Q: The target is a YbhB/YbcL family Raf kinase inhibitor-like protein: MAFTLTSPAFQNGQPIPDRHARRGDNLSPFLEWSDPPPGTRSYVLVMEDTDAPSQASRHWVVYDIGGDRRHLAEGRSSKARTEDLPHGFNDFGNLHYDGPDLHPGYKPHTYRFRLAALGIANLPIGPEPDALVVWQAARENMLGEAELIGTYG

The starting minibinder is: ENNSSSGFTEEDLRDFFEYHAKLRLGEGVKLDVEALFAKFLEYLKGYDVDKMSYEELHQLIQEFLASQ

Predicted structure:
Amino acid sequence: MAFTLTSPAFQNGQPIPDRHARRGDNLSPFLEWSDPPPGTRSYVLVMEDTDAPSQASRHWVVYDIGGDRRHLAEGRSSKARTEDLPHGFNDFGNLHYDGPDLHPGYKPHTYRFRLAALGIANLPIGPEPDALVVWQAARENMLGEAELIGTYG
Amino acid sequence: ENNSSSGFTEEDLRDFFEYHAKLRLGEGVKLDVEALFAKFLEYLKGYDVDKMSYEELHQLIQEFLASQ
């Protein structure tokens, strides 16, 4: 198995628990990964709603995740931002995690958690970047990418 | 500290263990989680955790917690 991203909270392709939804506890899910590409110095994580308009699709933007790290604990990116974990603005105007916010009974949305492994330790970007700035810089330095899919609704 | 791409650091083990202990036992468990983790580390001495997958580690944590 190559570079792999998983969560103990839900299986790939399965529903994201309400505790991680905006109307629940809005806690960022525990994420874990294994077998990053050799030479990885940092990671970037972006969570996207694939069924939303592009300008309102990003729920979670994290960069400069240390290259020796193999997880983000549950709630690491919830409301109270922790030091040493830089966030970009999500599409709701926040520098933290915002979970799915869909009315129950509507068509479920698919959410992609994308983890880019980078060959550089720090993205060459300014403070408090928007999601596009972060992901574009990540793509320019990417050694590999891992993906996890969840649904909500 | 751990240079293996597939190995677990003690921080990985602690965070993953605490997640499952909190989920299974509730918020009040946080007071004793350090002692419980210390027991878990002793339990792990019979296993090669550097070669385990996250799925295997999860199962092992569940077995340990059930024994407490």

A: All the structures and binding outcomes here are computed, with no experiment behind them.

Q: Is the binder swap Y19R favourable or unfavourable for binding?

A: Unfavourable, by prediction. Tyr19, in the binder's first helix, rests against the target's Pro8, Phe30 and Glu74. Arginine could in principle pair with that glutamate, but the variant has no reliable docking, so losing the ring may matter more. The starting design remains the incumbent, the best so far.

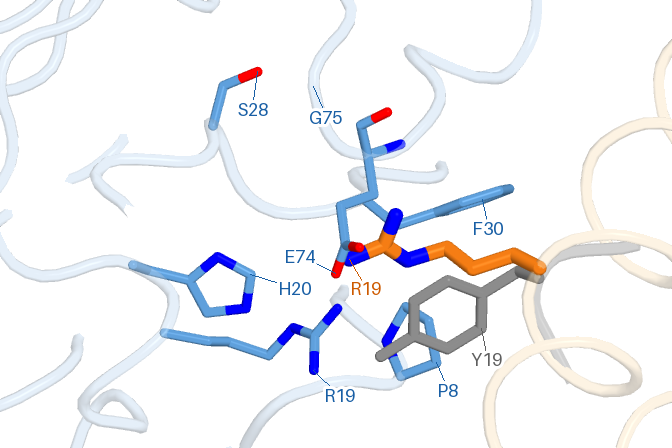
Y19R overlaid near target Pro8, Phe30 and Glu74, with the old side chain gray, the new one orange and target residues blue. Dashes in these pictures mark polar contacts in a single prediction; a bond that most other predictions lack is treated as absent in the text.

Q: What would you expect from Y19V?

A: Expect weaker binding, likely. Valine is hydrophobic but probably too short to span the target's Pro8 and Phe30, and the binder's placement becomes uncertain.

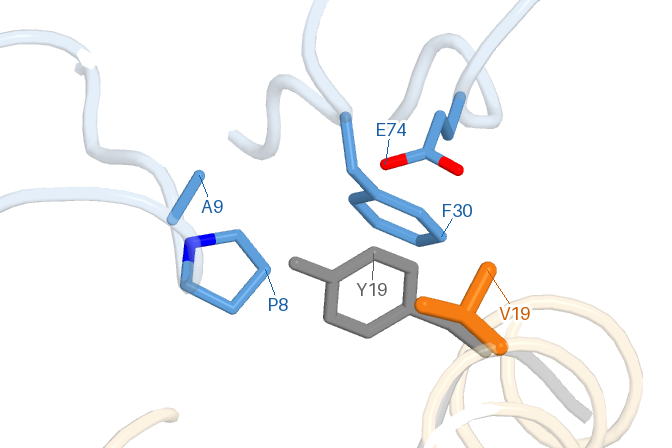
Y19V overlaid near target Pro8, Ala9, Phe30 and Glu74.

Q: Does the E11K variant gain or lose affinity?

A: It loses predicted affinity. Glu11, also in the first helix, lies against the target's His71. Reversing its charge may suit that neighbourhood poorly, though there is no dependable complex to confirm this.

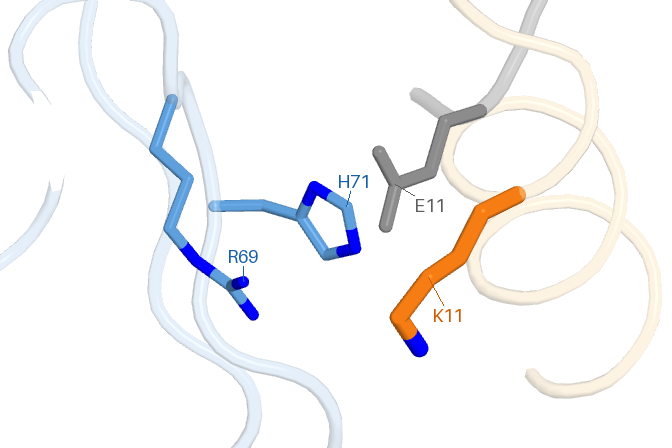
E11K beside target Arg69 and His71.

Q: What's E1N likely to do to binding?

A: Likely enhance it, the predictions say, and this variant becomes the incumbent. Neither glutamate nor asparagine, at the tip of the binder's opening loop, keeps a steady hold on the target. The binder shifts position and its Asp12 now packs against the target's His71, but the contacts don't explain how the swap causes this.

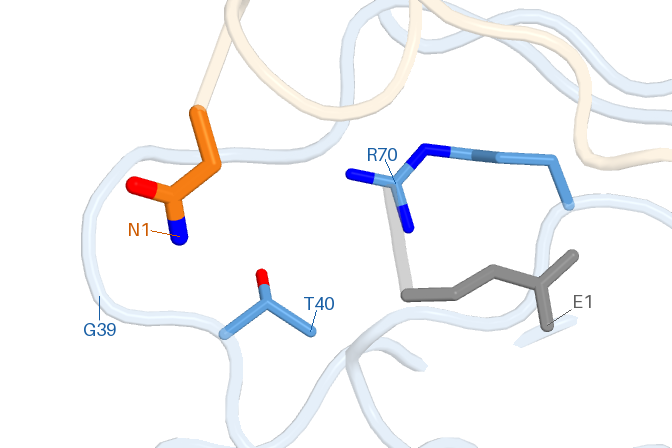
E1N overlaid near target Gly39, Thr40 and Arg70.

Q: Would N1L be worth keeping?

A: No, predicted binding declines, so Asn1 stays. With leucine, no clear binding mode emerges. Asn1 has no lasting contact to lose, which leaves the cause open.

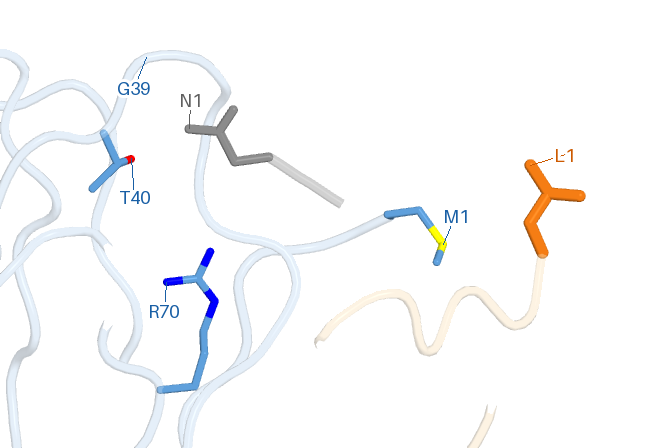
N1L overlaid near target Met1, Gly39, Thr40 and Arg70.

Q: Is S4F favourable or unfavourable?

A: It is computed to be unfavourable. Ser4, in the same binder loop, has no regular partner on the target, yet phenylalanine makes the docking unreliable. The contacts offer no reason.

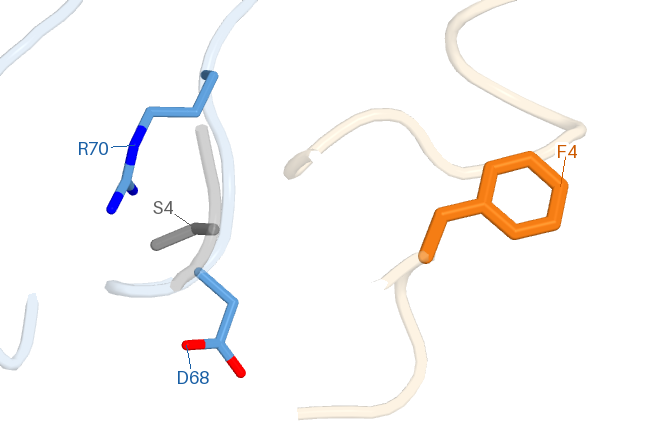
S4F overlaid near target Asp68 and Arg70.

Q: What should I expect from F16K?

A: Expect much weaker binding. Phe16, in the binder's first helix, sits against the target's Phe30, Glu32 and His71. Lysine gives no convincing complex despite the nearby glutamate, suggesting that this patch needs a broad nonpolar surface more than an opposite charge.

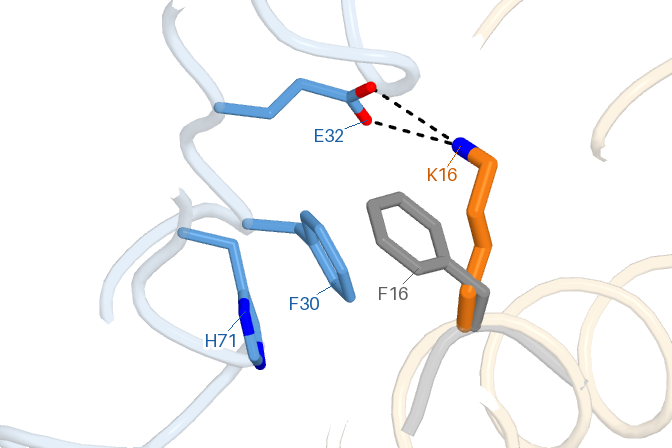
F16K beside target Phe30, Glu32 and His71.

Q: Does Y54F gain or lose affinity?

A: It gains a great deal of predicted affinity and becomes the incumbent. Tyr54, in the binder's third helix, touches the target's Glu32, Trp33 and Arg70, and hydrogen-bonds to the Arg70 backbone. Phenylalanine keeps the Glu32 and Trp33 packing but lets go of Arg70. Only the hydroxyl is removed, so perhaps burying it costs more than its hydrogen bond repays.

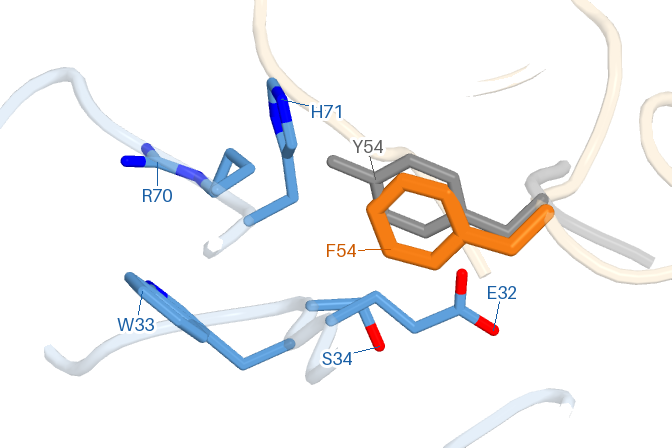
Y54F beside target Glu32, Trp33 and Arg70.

Q: What's G26E likely to do?

A: Likely enhance binding greatly, as modelled, so it joins E1N and Y54F in the incumbent. Gly26, in the first helix, makes no steady contact, whereas Glu26 forms a salt bridge with the target's Arg19. Another bridge appears between the binder's Lys22 and the target's Glu74. These charge pairs plausibly explain the gain, and replacing glycine may also steady the helix.

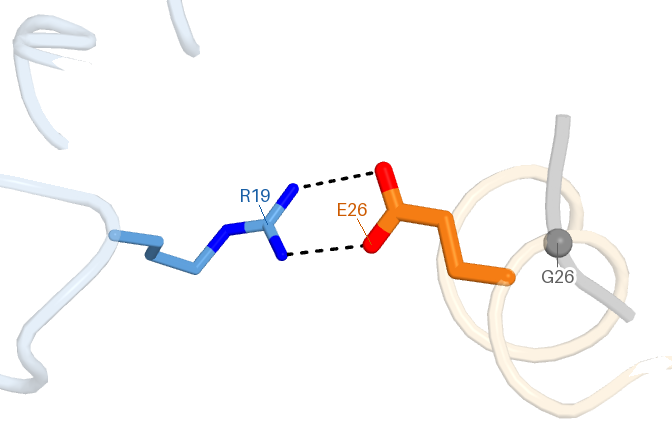
G26E beside target Arg19.

Q: If F16N were adopted, would it be worth keeping?

A: No, predicted binding falls sharply. In the incumbent, Phe16 meets the target's Phe30 and His71. Asn16 still touches Phe30 and hydrogen-bonds to the target's Glu32, but loses His71. Elsewhere, the binder's Asp12 trades its packing against His71 for a hydrogen bond, and its Phe54 leaves the target's Trp33. New contacts from the binder's Asp15 and His58 apparently cannot make up for the lost aromatic packing.

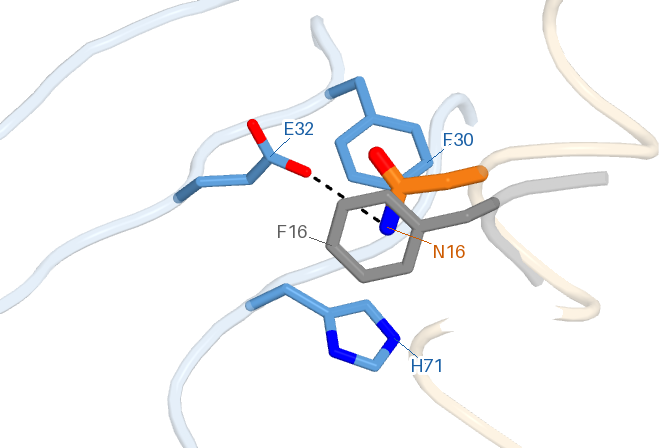
F16N beside target Phe30, Glu32 and His71.

Q: Is D12H favourable or unfavourable?

A: Unfavourable in the prediction. Aspartate and histidine both lean on the target's His71 from this first-helix position, so the contacts don't account for the drop.

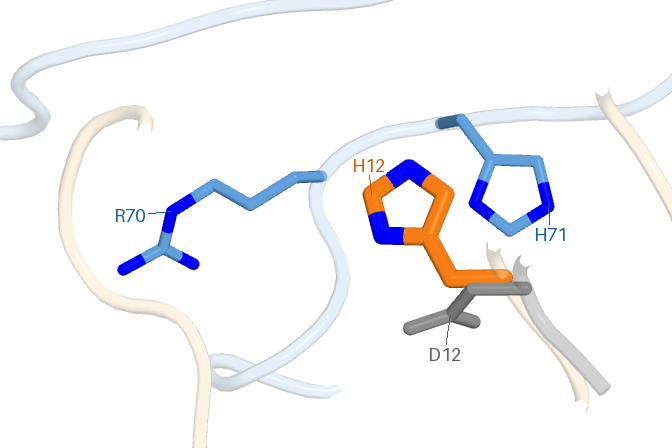
D12H beside target Arg70 and His71.

Q: What would you expect if Y19M were applied?

A: Expect far weaker binding. Methionine reaches the same target residues as tyrosine, Pro8, Phe30 and Glu74, but a flexible chain probably fits them less well than a flat ring. The binder's Glu26 also ends up near the target's Asp25, which may add repulsion.

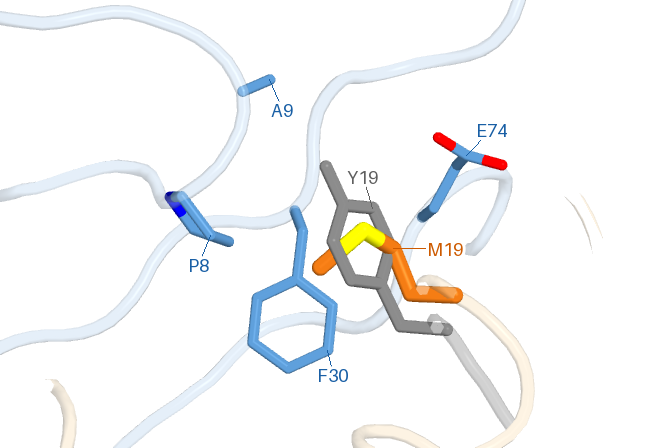
Y19M beside target Pro8, Ala9, Phe30 and Glu74.

Q: Does the S4Y variant gain or lose affinity?

A: Neither; predicted affinity is about the same, and Ser4 stays. Serine only grazes the target's Arg70 in the incumbent, and the larger tyrosine does no more.

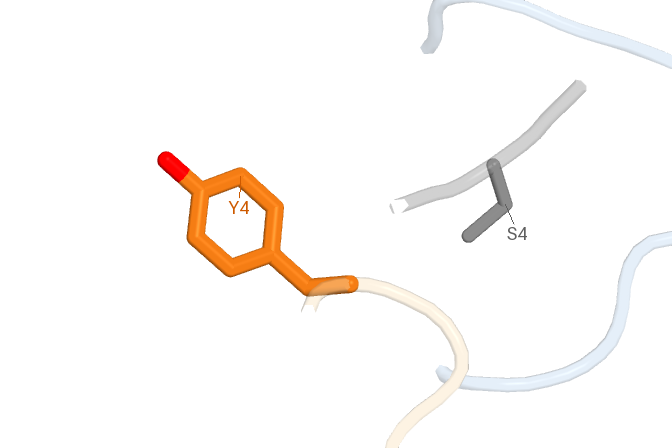
S4Y overlaid, with no target residue close enough to draw.

Q: What's N2D likely to do to binding?

A: Likely nothing, by prediction. Asn2, in the binder's opening loop, brushes the target's Met1, Ser34 and Asp35. Asp2 makes backbone hydrogen bonds with the target's Asp35 and Arg70, touches Pro36 and forms a salt bridge with Arg70, while the binder's Ser5 engages the target's Asp68. The cost of ordering a loose tail may cancel these additions. The incumbent keeps Asn2.

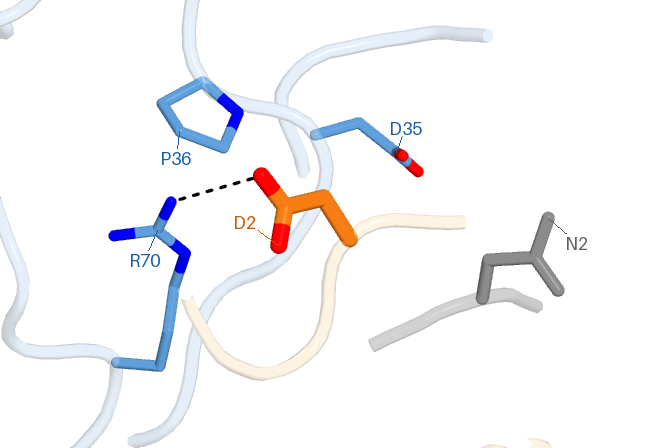
N2D overlaid near target Asp35, Pro36 and Arg70.

Q: Would Y19I be worth adopting?

A: No, modelled binding declines steeply. Tyrosine's packing against the target's Pro8, Phe30 and Glu74 gives way to an uncertain placement. Isoleucine is bulky and hydrophobic, so those properties alone seem insufficient here.

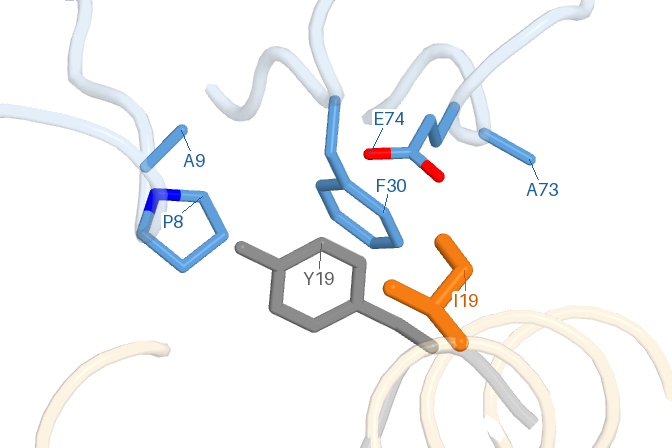
Y19I overlaid near target Pro8, Phe30, Ala73 and Glu74.

Q: Is N2E favourable or unfavourable?

A: Neither; it looks neutral in the prediction, and the incumbent stands. Like Asn2, Glu2 only skims the target, in this case at Ser34, Asp35 and Arg70, so its charge finds no firm partner.

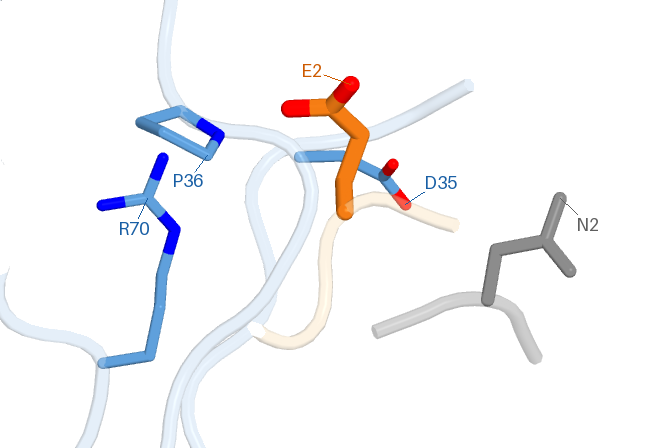
N2E overlaid near target Asp35, Pro36 and Arg70.

Q: What would you expect from Y19N?

A: Expect much weaker binding, with no trustworthy docking. Asparagine can hydrogen-bond, as tyrosine can, but is probably too small and polar to cover the target's Pro8 and Phe30.

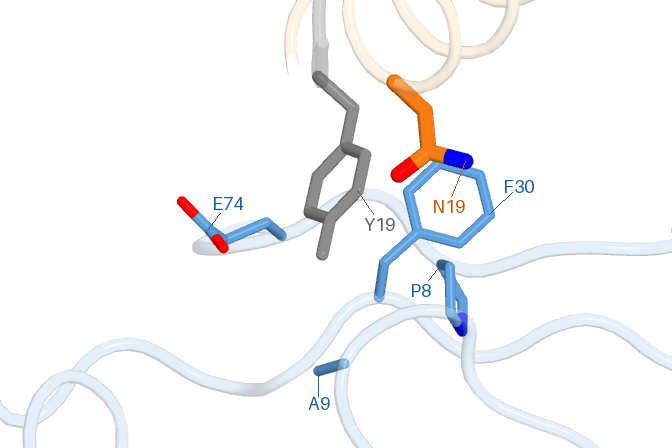
Y19N beside target Pro8, Ala9, Phe30 and Glu74.

Q: Which variant ranks best overall?

A: The one carrying E1N, Y54F and G26E. It is predicted to bind far better than the start, with a confidently modelled interface.

Its sequence is: NNNSSSGFTEEDLRDFFEYHAKLRLEEGVKLDVEALFAKFLEYLKGYDVDKMSFEELHQLIQEFLASQ

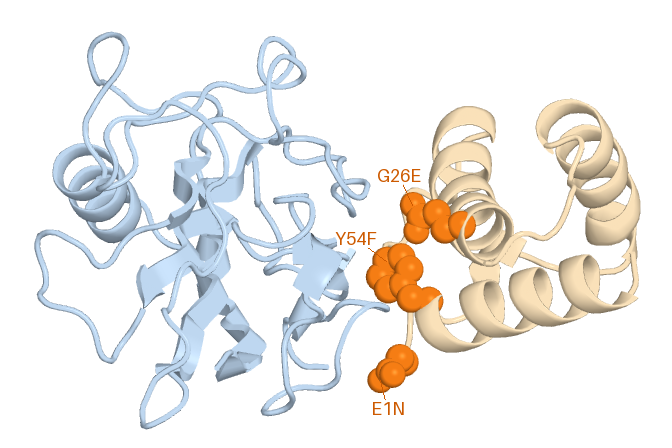
The whole complex, with the target pale blue, the binder pale orange and the side chains changed by E1N, G26E and Y54F as orange spheres.

Q: What does this target want from a binder?

A: The predictions favour an aromatic centre with polar and charged residues around it. The binder's Phe16 covers the target's Phe30 and His71, and its Tyr19 covers Pro8, Phe30 and Glu74. Every replacement tried at these positions does worse, though none is aromatic. At binder position 54, against the target's Glu32 and Trp33, phenylalanine is strongly preferred to tyrosine.

Around that centre, the predictions favour glutamate at binder position 26 to pair with the target's Arg19. The binder's Lys22 bridges to the target's Glu74, despite lying near the positive Arg19. The binder's Asp12 and Asp15 meet the target's His71, and its His58 touches Pro8 and hydrogen-bonds to Glu32, although no swap tests positions 15, 22 or 58.

They argue against removing the rings at binder positions 16 and 19, and against trading Glu11 for lysine or Asp12 for histidine. In the opening loop they prefer Asn1, for unclear reasons, while an acid at position 2 or a ring at position 4 brings no gain. Extra hydrogen bonds alone are a poor guide to predicted binding here, especially when they come at the expense of aromatic packing.